# Side-chain substitutions in a nanobody directed at an Arsenophonus PAS domain

The starting design was a 122-residue nanobody, modelled against a PAS fold-4 domain-containing protein from Arsenophonus.

Target sequence: MNDISINIIDSIIMMIENLDEPCGIKSINSEHIYMNNSARLFTNTPKNFSIEGKMDEAFPTTWSELFHELKEHDELTKIESSTMRVIEIDYWNGSSTLIPYISEKIPLLNKDKECIGVLWNAKKYSI

Starting nanobody: QVQLQESGGGLVQPGGSLTLSCAASGYTSNIYLSGWFRQAPGKENEGVAAIRLSSGRTTYADSVKGRFTISRDNAKDTVYLRMNSLKPEDTAIYYCASGYDSTRYRDGQAYWGQGTQVTVSS

Backbone model:
Amino acid sequence: MNDISINIIDSIIMMIENLDEPCGIKSINSEHIYMNNSARLFTNTPKNFSIEGKMDEAFPTTWSELFHELKEHDELTKIESSTMRVIEIDYWNGSSTLIPYISEKIPLLNKDKECIGVLWNAKKYSI
Amino acid sequence: QVQLQESGGGLVQPGGSLTLSCAASGYTSNIYLSGWFRQAPGKENEGVAAIRLSSGRTTYADSVKGRFTISRDNAKDTVYLRMNSLKPEDTAIYYCASGYDSTRYRDGQAYWGQGTQVTVSS
């Protein structure tokens, strides 16, 4: 019998790897486990940069400038065990201008309702 | 509910300066970030500057870096865009936007002003 946490994370990776929407998974310590291709583009992450085990502040792009807020949002998502949404105005895919988008964080819970990680995504926001 | 009111637009010569203001009213305690967008005739809406209200972090579009400064007066719930070294390319309607922080709820929400015209022309 595999660890239920491992099964949940693997299943989510399979679901998000082909989405056009930026999606990723962080550990309970806010370390990146996985980012789909759209997420790597969204954060302007170089192909040769390994994200596994990294926190946001280690990213080599302007993404790292968000690290305080991102970590705070990760902590709130874990503590409240509920989905969190915020509006952002920042770069998208290394853009030269700023884009409004919704940042969403979803707690990944085991059967005992314990948070085992955070699923995140971003969606462009338009009025 | 949050209401945003822009002011400070007008006609200015190239090289001149303007300061835009965005006053927020209503339930402003959960505003997480504020920013400025602009739309020039025939062009897409583009984000110009943003400020996160908790950290004070600012972000700028490449086209305005070094010329525009976004700032906030916490006591007045007012965000400013100081625009220096204005160019004809800066001609646009400028919109203030604020993002509502719903960290304990499922809703993210943004509010927009009505816009203020900036015209840079000799």
């Amino acid at each position: 019998m595999n660890d239920i946490s491992i099964n949940i994370i693997d299943s989510i990776i399979m679901m998000i790897e082909n989405l056009d929407e930026p999606c990723g998974i962080k550990s309970i310590n806010s370390e990146h486990i996985y980012m789909n291709n759209s997420a790597r583009l969204f954060t302007n992450t170089p192909k040769n940069f390994s994200i596994e085990g990294k926190m946001d502040e280690a990213f080599p792009t302007t993404w790292s400038e968000l690290f305080h807020e991102l970590k705070e949002h990760d902590e709130l998502t874990k503590i409240e065990s509920s989905t969190m949404r915020v509006i952002e105005i920042d770069y998208w895919n290394g853009s030269s201008t700023l884009i409004p988008y919704i940042s969403e964080k979803i707690p990944l819970l085991n059967k005992d309702k314990e948070c085992i990680g955070v699923l995140w995504n971003a969606k462009k926001y338009s009025i | 509910q949050v209401q945003l009111q822009e002011s400070g637009g007008g006609l200015v010569q190239p090289g001149g300066s303007l300061t835009l203001s965005c006053a927020a009213s209503g339930y402003t305690s959960n505003i997480y970030l504020s920013g400025w967008f602009r739309q020039a005739p025939g062009k897409e809406n583009e984000g110009v500057a943003a400020i996160r209200l908790s950290s004070g972090r600012t972000t700028y579009a490449d086209s305005v870096k070094g010329r525009f400064t976004i700032s906030r007066d916490n006591a007045k719930d007012t965000v400013y865009l100081r625009m220096n070294s204005l160019k004809p390319e800066d001609t646009a309607i400028y919109y203030c936007a604020s993002g509502y922080d719903s960290t304990r709820y499922r809703d993210g929400q943004a509010y927009w002003g009505q816009g203020t015209q900036v015209t840079v022309s000799s």

Numbering runs sequentially along each chain, without an antibody scheme. All structures and effects on binding were computational predictions, not measurements.

The nanobody lay across a target strand, with Tyr32, Leu33, Phe37, Ala50 and Ala110 covering target residues Val86 to Ile89. Its CDR2 arginines, Arg52 and Arg57, faced the target's acidic Glu65, Glu69, Glu88 and Asp90, while its framework met target residues Ser96 to Leu98. Each round modified the best design so far, termed the reference.

## 1. Y100A/Q109K

The Y100A/Q109K variant was predicted to bind more avidly than the starting design and became the reference. Neither CDR3 position engaged the target much: residue 100 had no stable contact, and residue 109 only grazed target Ile87. Elsewhere, binder Leu33 gained packing on Ile87 and binder Gly47 lost a hydrogen bond to target Thr97. The contacts offered no clear explanation.

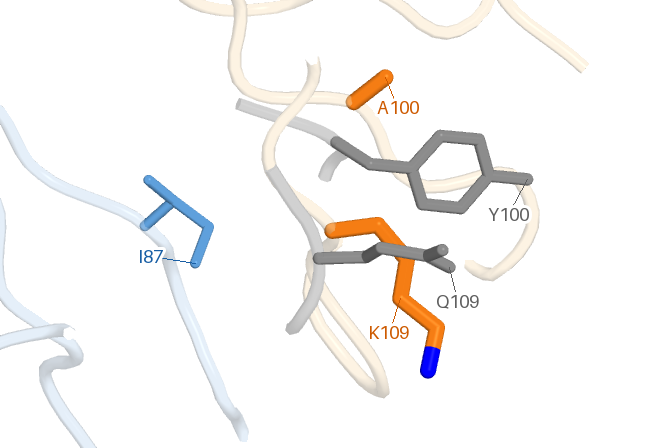
Y100A/Q109K near target Ile87, with old side chains gray, new ones orange and target residues blue. These views use one predicted model apiece and draw its polar contacts as dashes; the text counts only contacts that most of the models share.

## 2. D101N/A110T

The computed outcome of D101N/A110T was a loss of binding. CDR3 residue 101 remained peripheral, while Thr110 kept alanine's contact with target Tyr125 but not Ile87, perhaps because a hydroxyl suited this nonpolar surface poorly. Binder Tyr105 also lost its packing on target Leu76 and its backbone hydrogen bond with target Arg85.

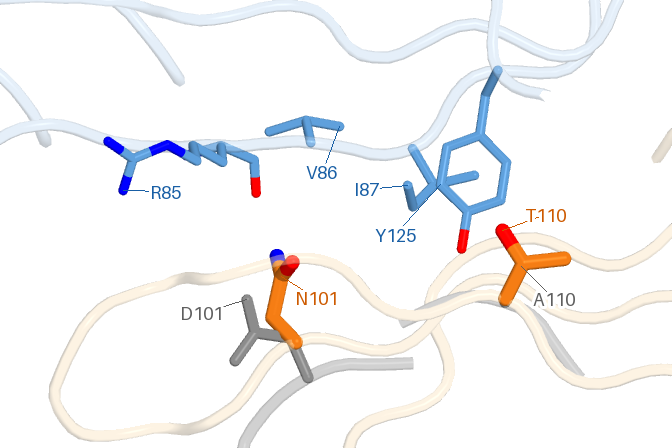
D101N/A110T beside target Arg85, Val86, Ile87 and Tyr125.

## 3. R57S/R104K

With R57S/R104K, the nanobody was expected to bind about equally well. Serine gave up Arg57's salt bridges to target Glu69 and Asp90 and most of its packing, while Lys104 in CDR3 settled against target Leu76. The salt bridges may have been worth little, as is common where water competes for the charges.

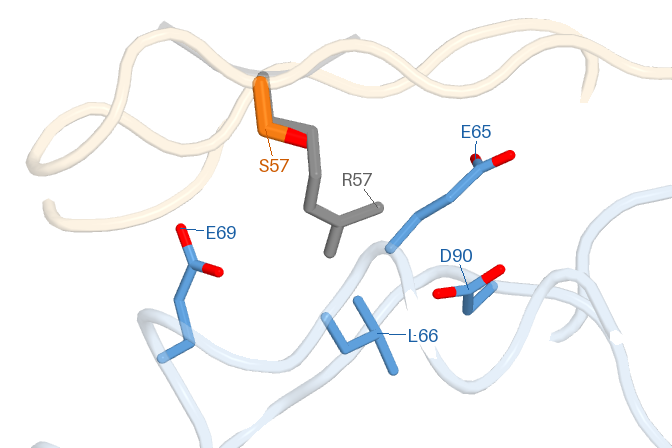
R57S beside target Glu65, Leu66, Glu69 and Asp90.

## 4. R106L/G108A

Predicted affinity was retained with R106L/G108A. Leu106 still rested on target Met84 but lacked arginine's polar links to target Glu80 and Ser82. Ala108 exchanged glycine's backbone hydrogen bonds with target Arg85 for packing on Ile87, so nonpolar contact may have compensated for the polar losses.

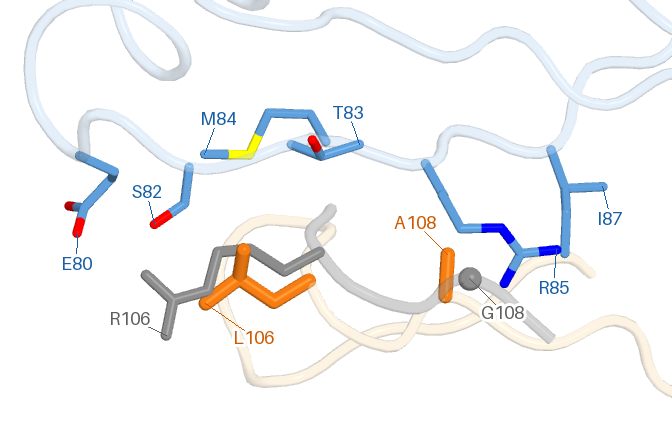
R106L/G108A with target Glu80, Ser82 to Arg85, and Ile87.

## 5. R57W/K109W

Once R57W/K109W was introduced, the modelled interaction weakened sharply. The variant could not be placed reliably, so its contacts were uninterpretable. Two bulky rings, one facing the target's acidic patch and one near its Ile87, may have been hard to accommodate.

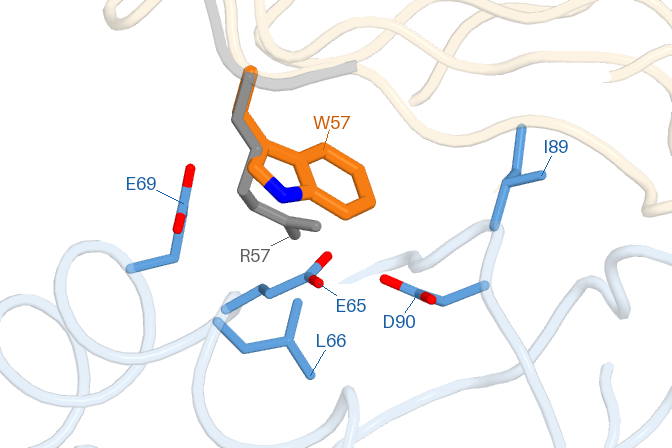
R57W, overlaid on the reference pose, near target Glu65, Leu66, Glu69 and Asp90.

## 6. Y32W/Y105F

The Y32W/Y105F variant was predicted to bind far less avidly than the reference. In CDR1, Tyr32 had packed on target Val86 and Ile87 and hydrogen-bonded to the Ile87 backbone; tryptophan met target His73 instead. Phe105 lost tyrosine's packing on target His73, Leu76 and Val86, and binder residues 105 and 108 both lost backbone pairing with target Arg85. CDR3 appeared to have loosened from the strand, though either substitution could have been responsible.

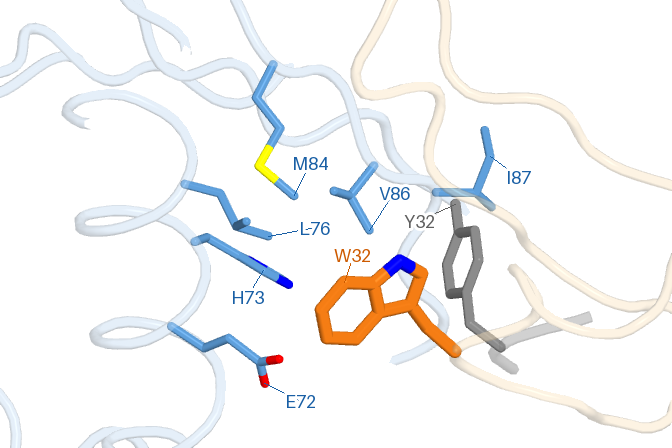
Y32W among target His73, Leu76, Val86 and Ile87.

## 7. G35V/D107Y

G35V/D107Y produced a large loss of computed binding. Val35 in CDR1 pressed on target Ile89, which glycine had only brushed, and binder Ala50 lost its contact there, suggesting crowding. In CDR3, Tyr107 replaced aspartate's salt bridge to target Arg85 with uncharged packing, another plausible cost.

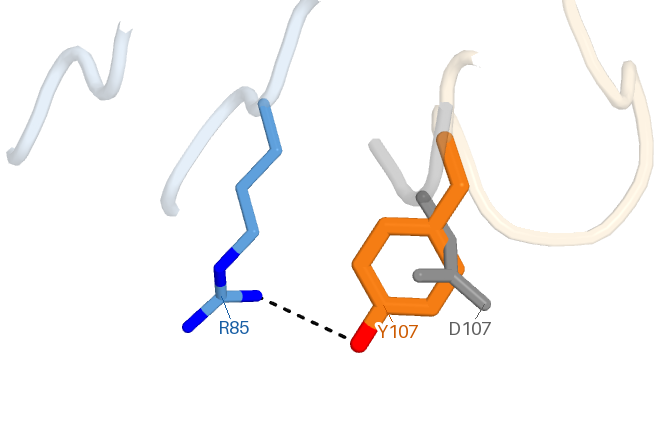
D107Y beside target Arg85.

## 8. T59M/A110L

Given T59M/A110L, the nanobody was expected to bind about as well as before. Met59 in CDR2 kept threonine's contacts with target Tyr91 and Leu98 and reached Asp90, although binder Lys65 lost its hydrogen bond to Tyr91. Leu110, like alanine, lay against target Ile87 and Tyr125. Both sites seemed to have room for larger nonpolar groups.

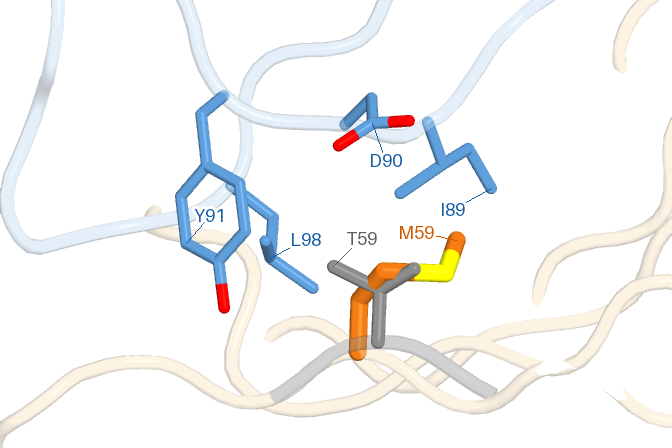
T59M beside target Ile89, Asp90, Tyr91 and Leu98.

## 9. A50P/R106M

Predicted affinity diminished with A50P/R106M. Pro50 still touched target Ile89, but Met106 kept none of arginine's contacts, and the pose shifted, taking binder Tyr32 and Leu33 off target Ile87. Since Arg106 had been replaceable in round 4, proline's backbone constraint was a plausible but unproven cause.

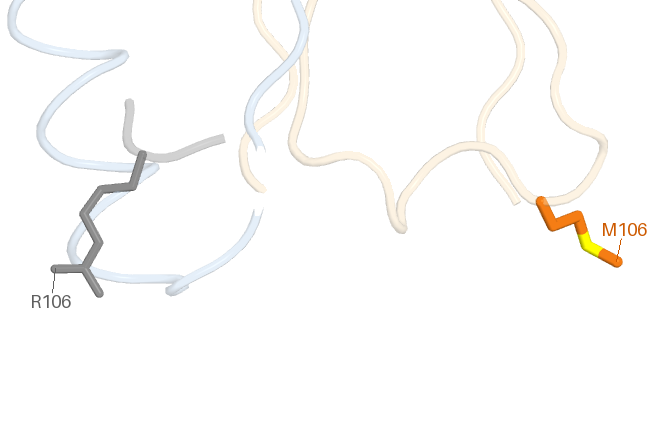
R106M, with the old binder overlaid on the new pose and no target residue near enough to draw.

## 10. L33I/R52I

After L33I/R52I, the modelled interaction persisted essentially unaltered. Ile33 held target Glu88 and Ile89 but released Ile87. Ile52 stayed against target Glu69 without arginine's salt bridges to Glu88 and Asp90. Binder Tyr32 left Ile87 for target Glu69 and His73 and a hydrogen bond to Glu88, possibly offsetting these losses.

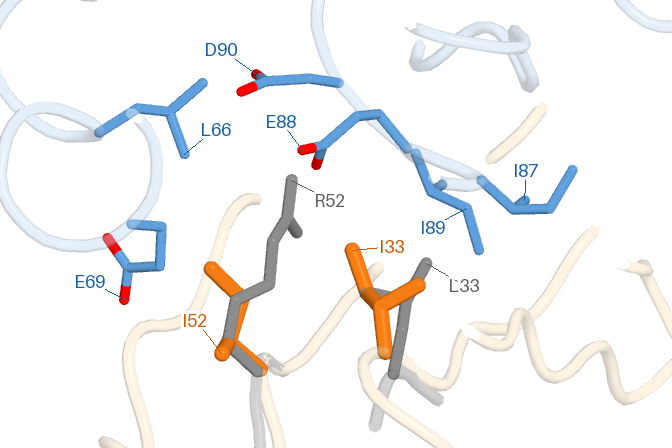
L33I/R52I with target Leu66, Glu69 and Ile87 to Asp90.

## 11. Y32N/G35S

The Y32N/G35S variant was predicted to bind much less avidly. Asn32 scarcely reached target Val86 and Ile87, which the tyrosine ring had covered, and Ser35 put a polar group against target Ile89. Binder Ser102 took over backbone pairing with target Arg85 from Tyr105. Both the missing ring and the added bulk at position 35 could have contributed.

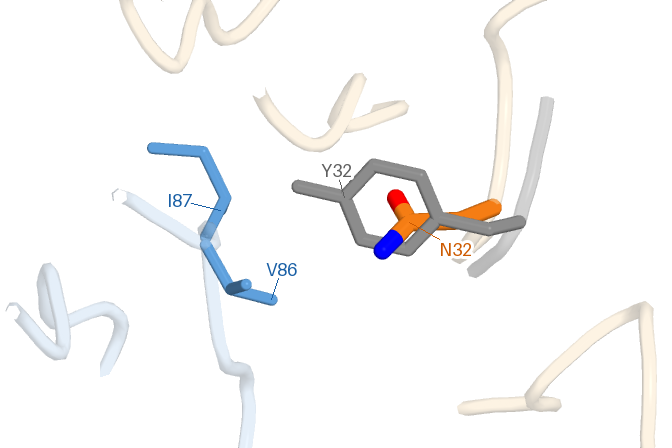
Y32N beside target Val86 and Ile87.

## 12. T59I/R104N

T59I/R104N brought no real change in computed binding. Ile59 kept target Leu98 and traded Tyr91 for Asp90. Asn104 packed on target Leu76 and hydrogen-bonded to Glu80, whereas arginine had made only glancing contacts. Both positions again appeared permissive.

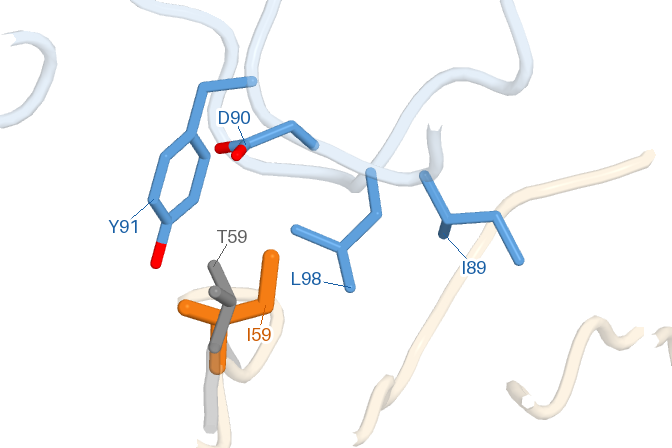
T59I beside target Ile89, Asp90, Tyr91 and Leu98.

## 13. A50F/Y105I

With A50F/Y105I, the nanobody was expected to bind far worse. Phe50 remained on target Ile89, where alanine had already sufficed to make contact. Ile105 lost tyrosine's packing and its backbone bond with target Arg85, merely skimming Thr83 and Met84. Crowding at position 50, a detached CDR3, or both could explain the result.

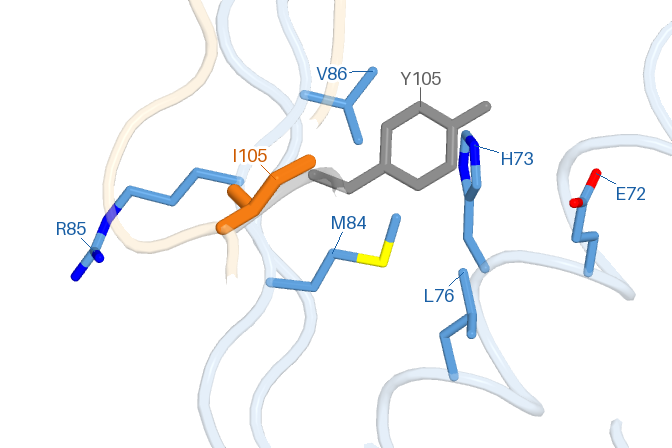
Y105I near target His73, Leu76 and Met84 to Val86.

## 14. G108P/A110L

Predicted affinity improved with G108P/A110L, and this variant became the reference. Pro108 surrendered glycine's hydrogen bonds with target Arg85 but packed along Arg85, Val86 and Ile87, while binder Arg106 gained a backbone hydrogen bond to Arg85. Leu110 retained target Ile87 and Tyr125 and added a backbone hydrogen bond to the latter. Proline may also have stiffened CDR3 usefully. A110L had brought no gain in round 8, but neither substitution was tested alone.

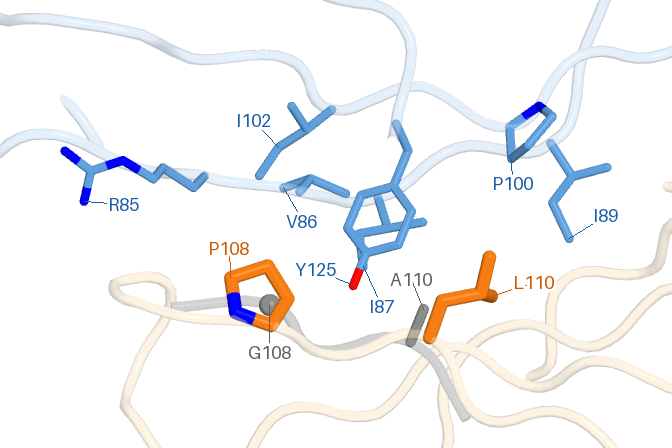
G108P/A110L against target Arg85, Val86, Ile87 and Tyr125.

## 15. Y32F/R57P

Once Y32F/R57P was introduced, the modelled interaction stayed much the same. Phe32 packed on target Ile87 in place of tyrosine's hydrogen bond there and its contact with Val86, suggesting that the ring mattered more than the hydroxyl. Pro57 rested on target Glu65 and Leu66 without arginine's salt bridges.

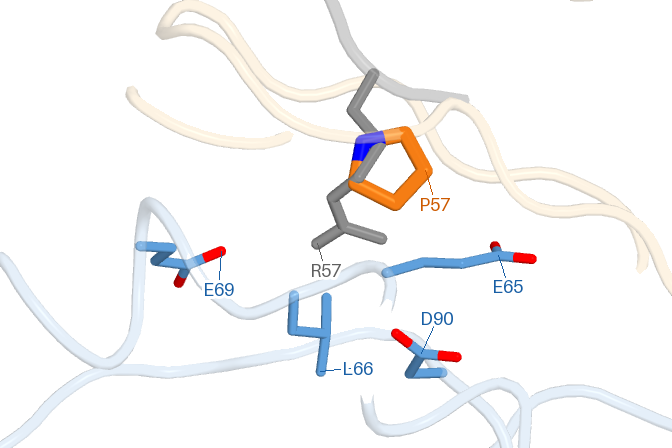
R57P beside target Glu65, Leu66, Glu69 and Asp90.

## 16. S55R/T59N

The S55R/T59N variant was predicted to bind about as well as the reference. In CDR2, Arg55 reached target His68, whereas serine had grazed Glu69. Asn59 preserved threonine's packing and added a hydrogen bond to target Asp90. Binder Lys65 and Leu110 lost hydrogen bonds, perhaps cancelling any benefit.

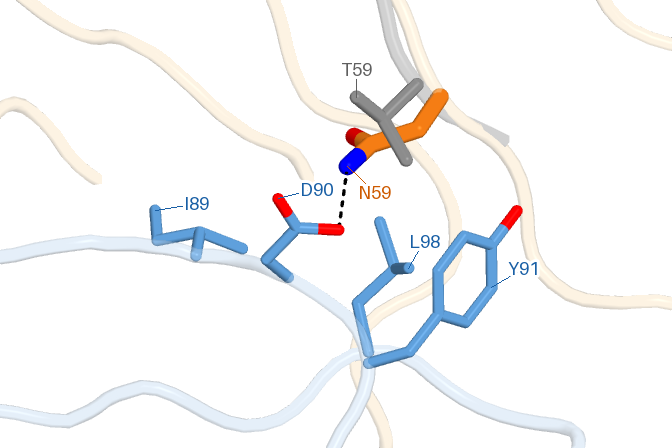
T59N beside target Ile89, Asp90, Tyr91 and Leu98.

## 17. R57V/R106L

The computed outcome of R57V/R106L was no real change in binding. Val57 lost the salt bridges and only brushed target Glu65, and Leu106 made no lasting contact, forfeiting the backbone bond to target Arg85. Both arginines again appeared dispensable.

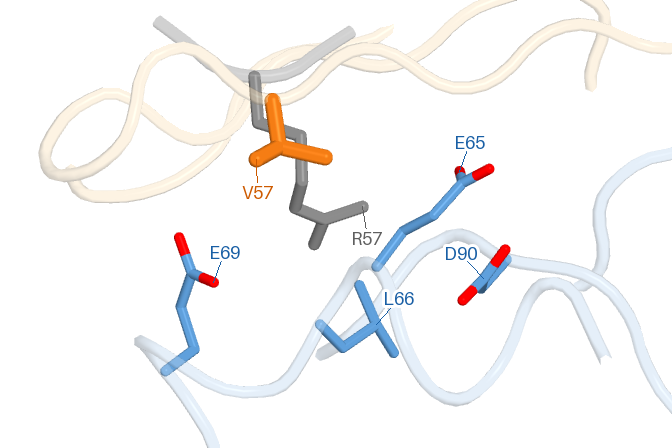
R57V beside target Glu65, Leu66, Glu69 and Asp90.

## The best design and the target's preferences

The best design came from round 14 and carried Y100A/G108P/Q109K/A110L. It was predicted to bind far better than the starting nanobody, with a confidently modelled interface.

Final nanobody: QVQLQESGGGLVQPGGSLTLSCAASGYTSNIYLSGWFRQAPGKENEGVAAIRLSSGRTTYADSVKGRFTISRDNAKDTVYLRMNSLKPEDTAIYYCASGADSTRYRDPKLYWGQGTQVTVSS

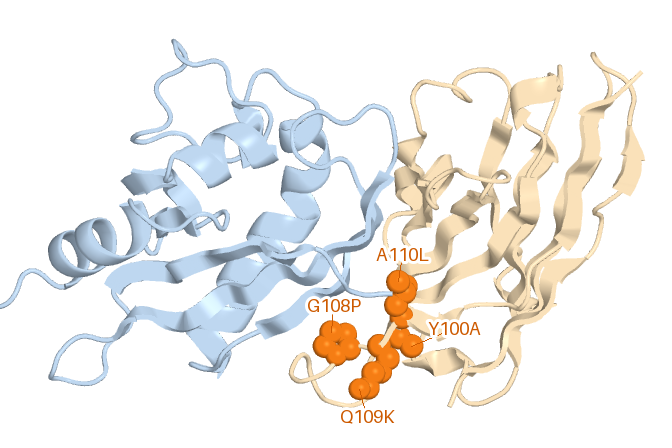
The final complex, with the target pale blue, the binder pale orange and side chains differing from the start as orange spheres.

Because substitutions came in pairs, preferences at single positions remained inferences. The predictions favored nonpolar coverage of the target strand from Arg85 to Ile89, using binder Pro108 and Leu110 together, tyrosine or phenylalanine at 32, and an aliphatic residue at 33. They also favored keeping Tyr105, packed on target Leu76 and Val86 and backbone-paired with Arg85, and small Gly35 and Ala50 opposite target Ile89. Binder Asp107 may have helped by complementing Arg85. Framework contacts, including Phe37 on target Ile89 and Pro100, were never probed by substitution.

Salt bridges to the target's acidic residues seemed optional, and binder positions 52, 55, 57, 59, 104 and 106 accepted changes with little predicted effect. The predictions disfavored variants that enlarged position 35 or 50, replaced Tyr105, put tryptophan or asparagine at 32, or paired tryptophans at 57 and 109 or Asn101 with Thr110.